Target, an ArsR-type helix-turn-helix domain protein from Syntrophobacteraceae: MSENSLTVLETEQLQRAADILKTVAHPTRLQIIDLLEQGERTVSELCQSLGTQQPYTSQQLNLMKSKGILSSRREGNQVYYAIANYSVVKVIRCVRQQVGGAEKGAEECVKEFNSKPSS

Starting design, a 91-residue minibinder: NELSPEERERFRIFQRLLGFFLAFMYMSVKEKLAERPPRTPEEREAIKRELRRLVAEQFEEVVDVLTERERAIVRRVFERQLARLLALVDQ

Predicted structure:
Amino acid sequence: MSENSLTVLETEQLQRAADILKTVAHPTRLQIIDLLEQGERTVSELCQSLGTQQPYTSQQLNLMKSKGILSSRREGNQVYYAIANYSVVKVIRCVRQQVGGAEKGAEECVKEFNSKPSS
Amino acid sequence: NELSPEERERFRIFQRLLGFFLAFMYMSVKEKLAERPPRTPEEREAIKRELRRLVAEQFEEVVDVLTERERAIVRRVFERQLARLLALVDQ
């Protein structure tokens, strides 16, 4: 019983990477991530910082939550959003630190993303 | 079809993230092929066919947020990546 060639490729990882790219390649969503790196925030706080309307901001937050990038929790009458996928933050931080179109820099980000955390 | 400052910034960020995605794909495929190299020419051709399909599918999923002009740029990048992937199989 041999595996076909399709099982040699880890397509779930590639699909997840594509989903991340589509989701975070948007200026408003990147700004939301930047703000949430500083800590949890409510929708109202994000609207204030971004200068955006609440329905639009909620739409962006819900999309990012549906992709597992953000999480939310309720505390009293407030809903707080936070980063749920810190691998996404690591990738964004790495690619933003690159100057120009340095291909070597992209490979370094992949190595960093794939590295196991030290204990 | 003039791009706003926001659209230009979005495309720059997208290009950087695309570079990460393509490097991730290349390194993942390279690692997998080293782990389980194809044993026959039939297996090599099957892997190449799957890579062509995978790259085409990923291109279509990625470009749905791009303008026609941006799509042309990204298509060329994906074509170069496919060539690199196929060369890995032939090693």

The site was a largely hydrophobic surface formed by target residues from Leu14 to Leu30, together with Val91, Val95, Val110 and Phe113. The binder's first helix lay across it, while the second reached the target's N-terminal segment and Lys22. Nothing described here was made or assayed, and all structures and effects on binding were computed.

The first mutant, I47V/E61N, was predicted to bind more tightly and became the working design. In the binder's second helix, Glu61 had sat close to the like charge of target Asp19. Asn61 kept the backbone hydrogen bond to target Lys22 and added a hydrogen bond to Gln15, while position 47 only grazed the target's N-terminal loop before and after. Relief of charge repulsion was a plausible explanation, although the mutations were not separated.

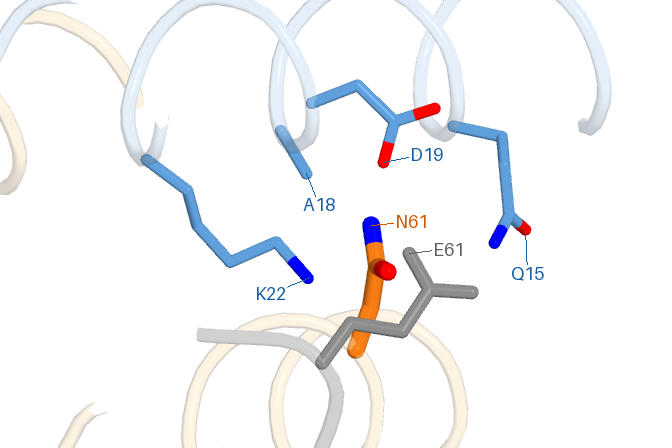
E61N near target Gln15, Asp19 and Lys22, with the old side chain in gray, the new one in orange and target residues in blue. In every panel, a dashed line is a polar contact in that particular model; a bond that most other predictions lack is treated as absent in the text.

L17F/K32Q, both in the first helix, was predicted to strengthen binding, and the pair was carried forward. Leu17 had touched target Leu21, Val24 and Ala25; the larger Phe17 also reached Leu30, Ile92 and Val95. Lys32 had lacked a consistent partner, whereas Gln32 hydrogen-bonded to the backbone of target Ser5 and rested against Leu6. Fuller hydrophobic packing, the new polar contact, or both may have helped.

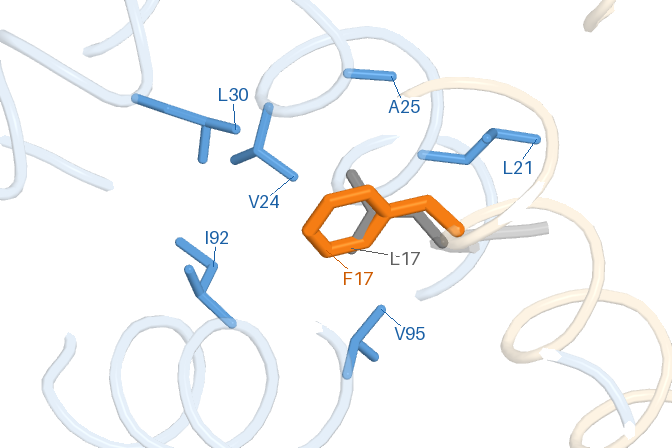
L17F among target Leu21, Val24, Ala25, Leu30, Ile92 and Val95.

L18A/D64L was predicted to bind worse than the working design and was dropped. Leu64, in the loop after the second helix, could not form the salt bridge that Asp64 had made with target Lys22, and Ala18 lost a marginal contact with target Leu21. The binder also shifted, taking its Phe14 away from target Leu21 and Ala25. The missing charge pair may have contributed.

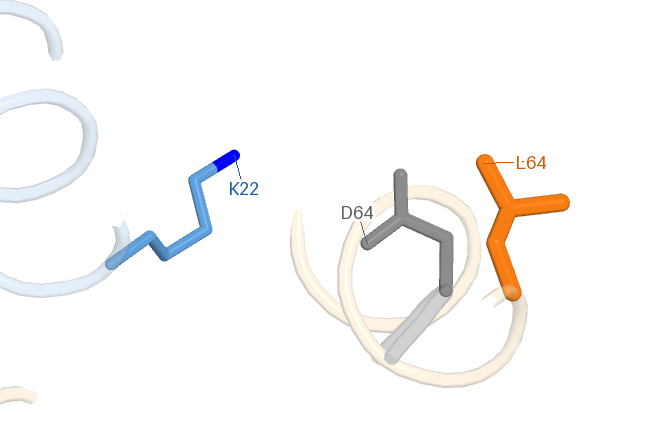
D64L beside target Lys22.

S28L/R53E was predicted to weaken binding greatly and was discarded. No reliable complex could be modelled. Ser28, in the first helix, had only brushed target Leu9, and Arg53, in the second, had no persistent target contact, so the earlier contacts did not explain the loss.

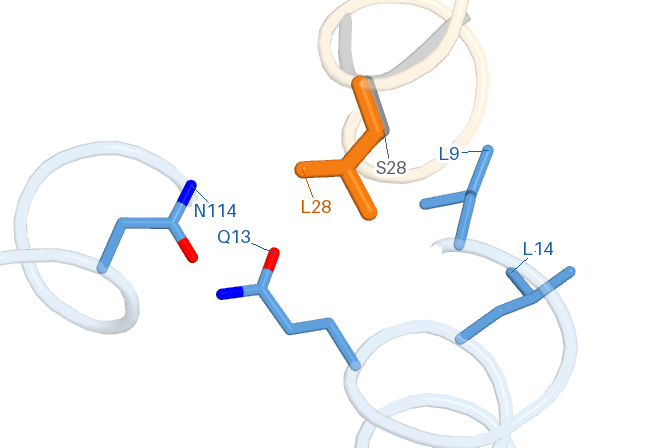
S28L laid onto the earlier design's pose, near target Leu9, Gln13, Leu14 and Asn114.

R10A/F17E was rejected with much weaker predicted binding, and its placement on the target was uncertain. Arg10, early in the first helix, had hydrogen-bonded to the backbone of target Ala25 and lain against Pro27, interactions that alanine was too short to reproduce. Glu17 would have put a carboxylate into the hydrophobic pocket filled by Phe17, probably at a high cost in desolvation. Either mutation could have been damaging.

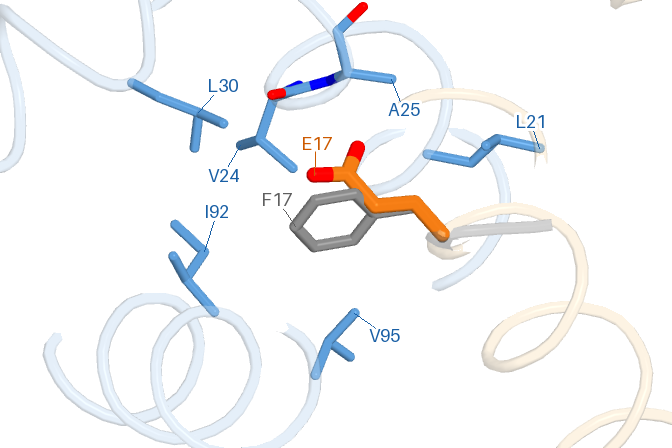
F17E laid onto the earlier design's pose, among target Leu21, Val24, Ala25, Leu30, Ile92 and Val95.

Y26E left predicted binding about the same and was not retained. Neither tyrosine nor glutamate at this first-helix position made lasting contact with the target, which probably accounted for the tolerance.

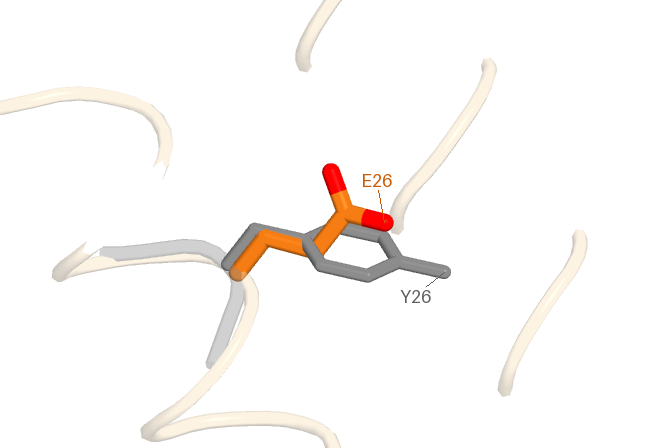
Y26E, with no target residue close enough to be drawn.

F20E also made little difference to predicted binding, and the working design stood. Phe20, in the middle of the first helix, had nestled against target Val91, Val95, Cys109, Val110 and Phe113. The mutant adopted a shifted pose in which Glu20 lay against target Ser87 and Val88, and binder Ile13 left target Ala25 and Pro27. The outcome therefore did not show that the original pocket accepted a charge.

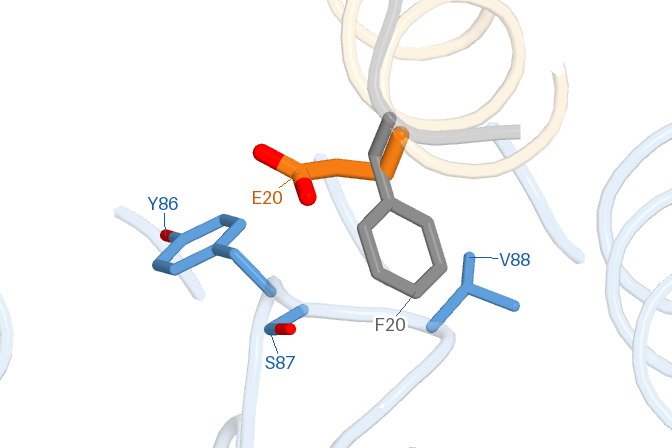
F20E, with the old binder laid onto the new pose, near target Tyr86, Ser87 and Val88.

F17K/L51F was predicted to bind far more weakly and was set aside. It gave no dependable pose. Lys17 would have brought a positive charge into the nonpolar pocket around target Val24 and Ile92, and Phe51 added bulk where Leu51, in the second helix, had met target Leu6. Together with R10A/F17E, this suggested that position 17 disfavored either charge, though both mutants carried a second mutation.

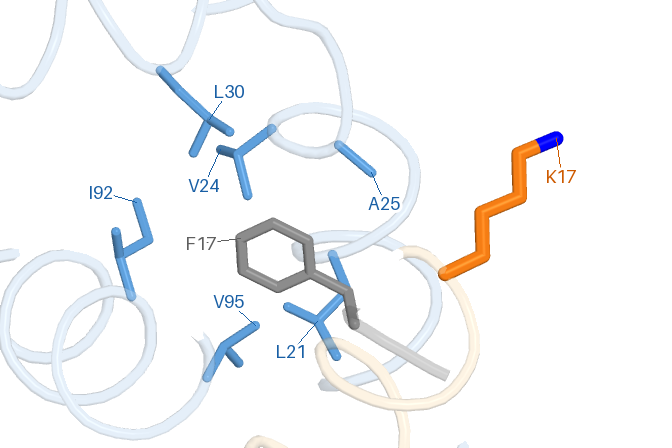
F17K among target Leu21, Val24, Ala25, Leu30, Ile92 and Val95.

For F14W/Q32L, the prediction was much worse binding, and neither mutation was kept. The complex could not be modelled with confidence. Phe14, in the first helix, had fitted against target Leu21 and Ala25, where tryptophan may have been too large. Leu32 lacked the amide with which Gln32 could hydrogen-bond to the backbone of target Ser5. Their separate effects remained unknown.

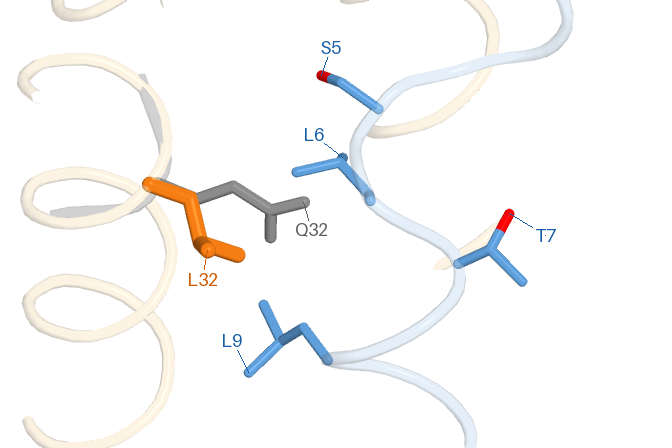
Q32L laid onto the earlier design's pose, near target Ser5, Leu6, Thr7 and Leu9.

M25I was predicted to weaken binding and was not adopted. Both side chains touched target Leu14 from the first helix, but in the mutant, binder Phe21 lost contact with that leucine and binder Val62 with target Leu21. The β-branched isoleucine may have disturbed packing that the flexible methionine allowed.

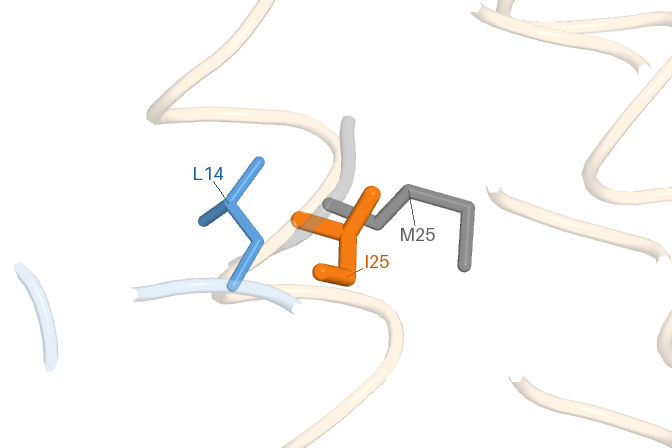
M25I beside target Leu14.

G19P was predicted to bind far more tightly and became the working design. Gly19, within the first helix, had skimmed target Ala102 and Ala106, and Pro19 similarly skimmed Gly101 and Ala106. Elsewhere, binder Glu9 gained contact with target Pro27 and binder Gln32 hydrogen-bonded to the backbone of target Glu10, while Phe17 and Phe20 lost touch with target Leu30 and Val95, respectively. Proline usually disrupts helices, and its own contacts did not explain the gain; it may have bent or constrained the helix favorably.

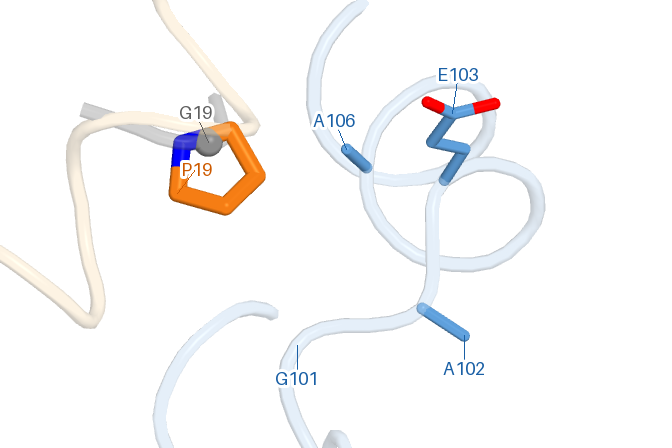
G19P near target Gly101, Ala102, Glu103 and Ala106.

V62I/L85M was predicted to bind worse and was dropped. Ile62, in the second helix, met the same target residues as Val62, Ala18 and Leu21, and position 85 in the third helix stayed clear of the target. An extra methyl group may have crowded an already snug contact, but an effect of Met85 on the binder's fold could not be excluded.

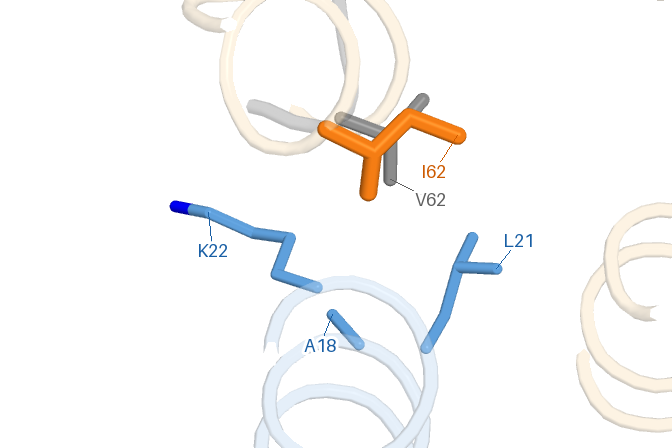
V62I near target Ala18, Leu21 and Lys22.

With E50Y/Q58N, both in the second helix, predicted binding was essentially unchanged, as was the working design. Tyr50 lay against target Leu6 and Thr7 instead of Leu9, the partner of Glu50. Asn58 kept only a faint contact with target Leu14, whereas Gln58 had also approached Gln15 and Ala18. Hydrogen bonds were gained and lost elsewhere without evident net benefit.

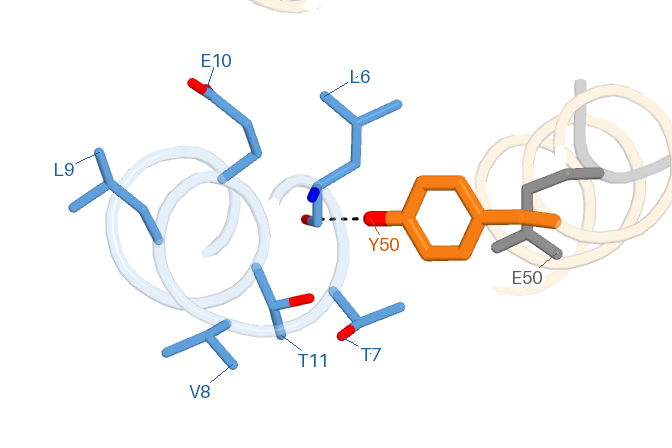
E50Y beside the target loop from Leu6 to Thr11.

E50R had no clear effect on predicted binding and was not kept. Arg50 exchanged the contact with target Leu9 for a salt bridge to Glu3. A charge pair so near the target's N terminus was probably too exposed or mobile to add much.

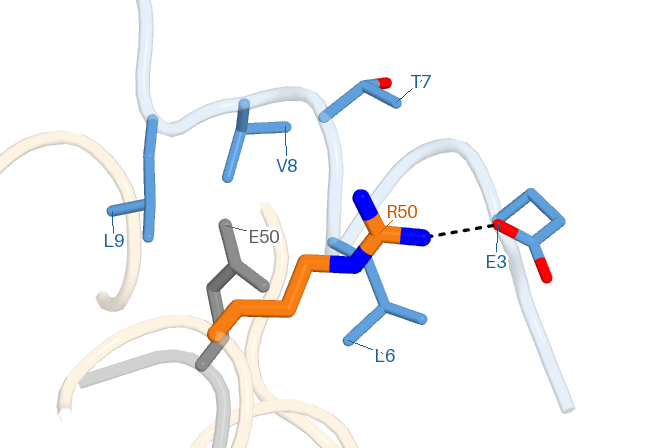
E50R near target Glu3, Leu6 and Leu9.

E50K/A83E was predicted to bind about as well as the working design, which it did not replace. Lys50 rested against target Leu6 rather than Leu9, and position 83 in the third helix remained outside the interface. Binder Gln32 lost its contacts with target Glu10 at no apparent cost.

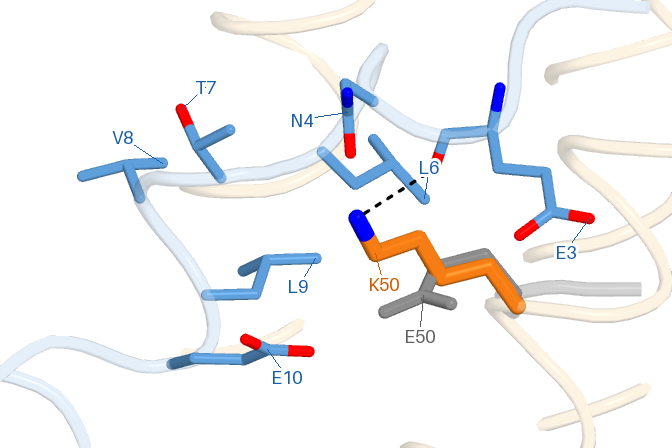
E50K near target Glu3, Leu6, Leu9 and Glu10.

F24Y/P38A neither strengthened nor weakened predicted binding appreciably and was left out. In the first helix, Tyr24 preserved the contacts of Phe24 with target Gln13, Leu14, Ala17, Val110 and Phe113, suggesting that the ring mattered and the hydroxyl was merely accommodated. Ala38, in the loop after that helix, gave up only a glancing contact with target Ser5.

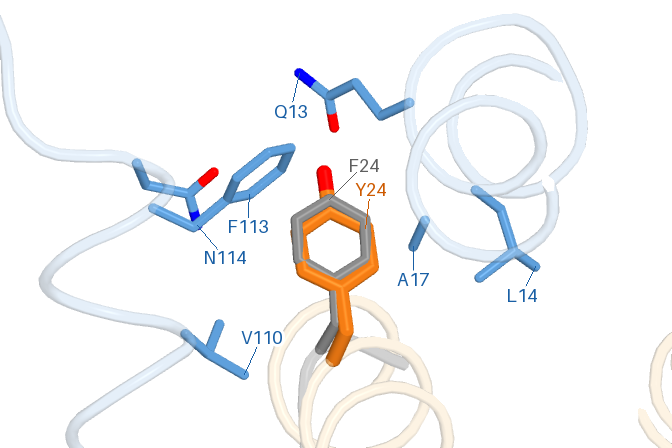
F24Y among target Gln13, Leu14, Ala17, Val110 and Phe113.

Y26E/V62I was predicted to bind more weakly and was rejected. Ile62 again touched target Ala18 and Leu21, as valine had, while Glu26 now lay near the like charge of target Glu103. Two unfavorable mutants thus shared V62I, which cast suspicion on it. Y26E had been neutral alone, but that was before Pro19 was introduced, so repulsion could also have contributed.

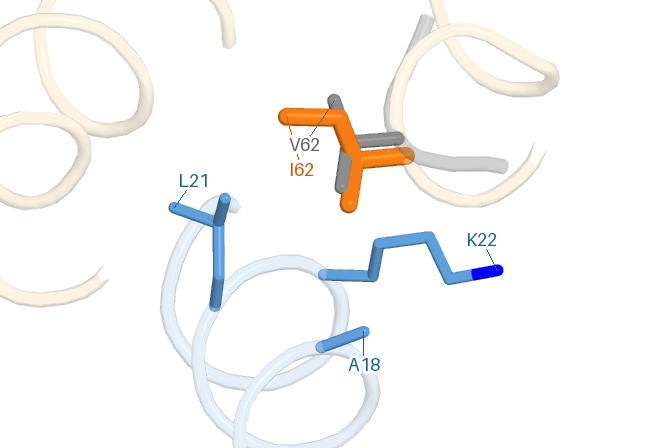
V62I beside target Ala18, Leu21 and Lys22.

E50K alone left predicted binding much as it was and was not taken up. Lys50 only brushed target Leu6, Thr7 and Leu9, where Glu50 had leaned on Leu9, and binder Gln32 again parted from target Glu10. Like the other mutants at position 50, it suggested little preference there.

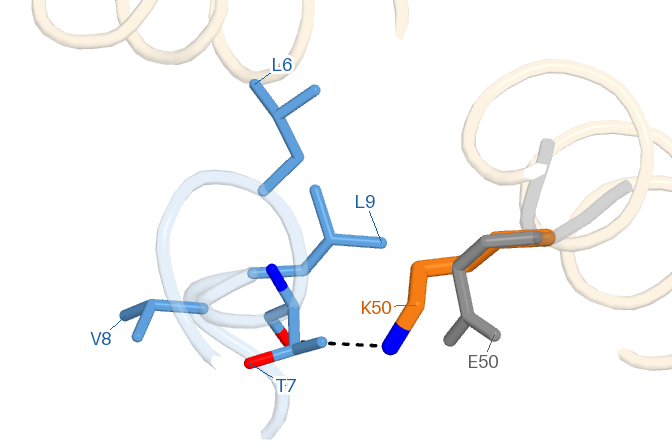
E50K near target Leu6, Thr7, Val8 and Leu9.

The best design overall carried L17F/G19P/K32Q/I47V/E61N and was predicted to bind far better than the starting design, with a confidently modelled interface.

Final design: NELSPEERERFRIFQRFLPFFLAFMYMSVKEQLAERPPRTPEEREAVKRELRRLVAEQFENVVDVLTERERAIVRRVFERQLARLLALVDQ

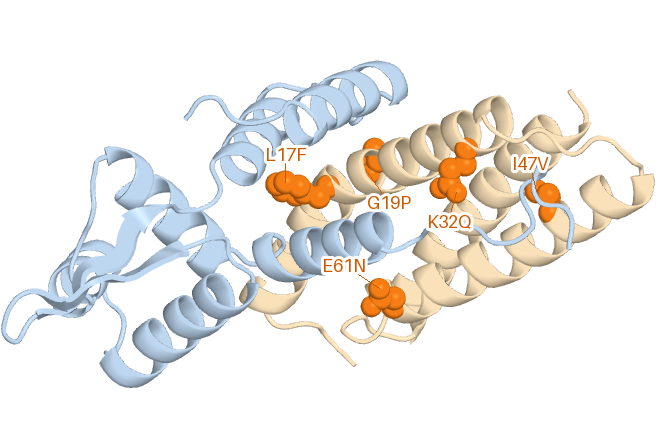
The whole final complex, with the target in pale blue, the binder in pale orange and side chains that differ from the start as orange spheres.

Taken together, the predictions favored a binder with an aromatic, hydrophobic face on its first helix. Phe14 covered target Leu21 and Ala25, Phe17 met Val24, Ile92 and Val95, and Phe21 lay along Leu14, Ala17, Ala18 and Leu21. Phe20 and Phe24 engaged target Val110 and Phe113, with tyrosine tolerated at 24. Methionine was preferred to isoleucine at 25, and probably valine at 62. Proline at 19 gave the largest predicted gain, for reasons that remained uncertain.

Around this core, the favored design used polar side chains: Arg16 and Gln32 hydrogen-bonding to target backbone, a neutral Asn61 reaching target Gln15 and Lys22, and an acidic Asp64 paired with Lys22. Positions 50 and 83 appeared permissive. The predictions argued against isoleucine at 25 and against a charge at 20, which relocated the binder without benefit. Less certainly, because they were seen only in double mutants, they also argued against a charge at 17, isoleucine at 62, and the pairs F14W/Q32L, L18A/D64L and S28L/R53E.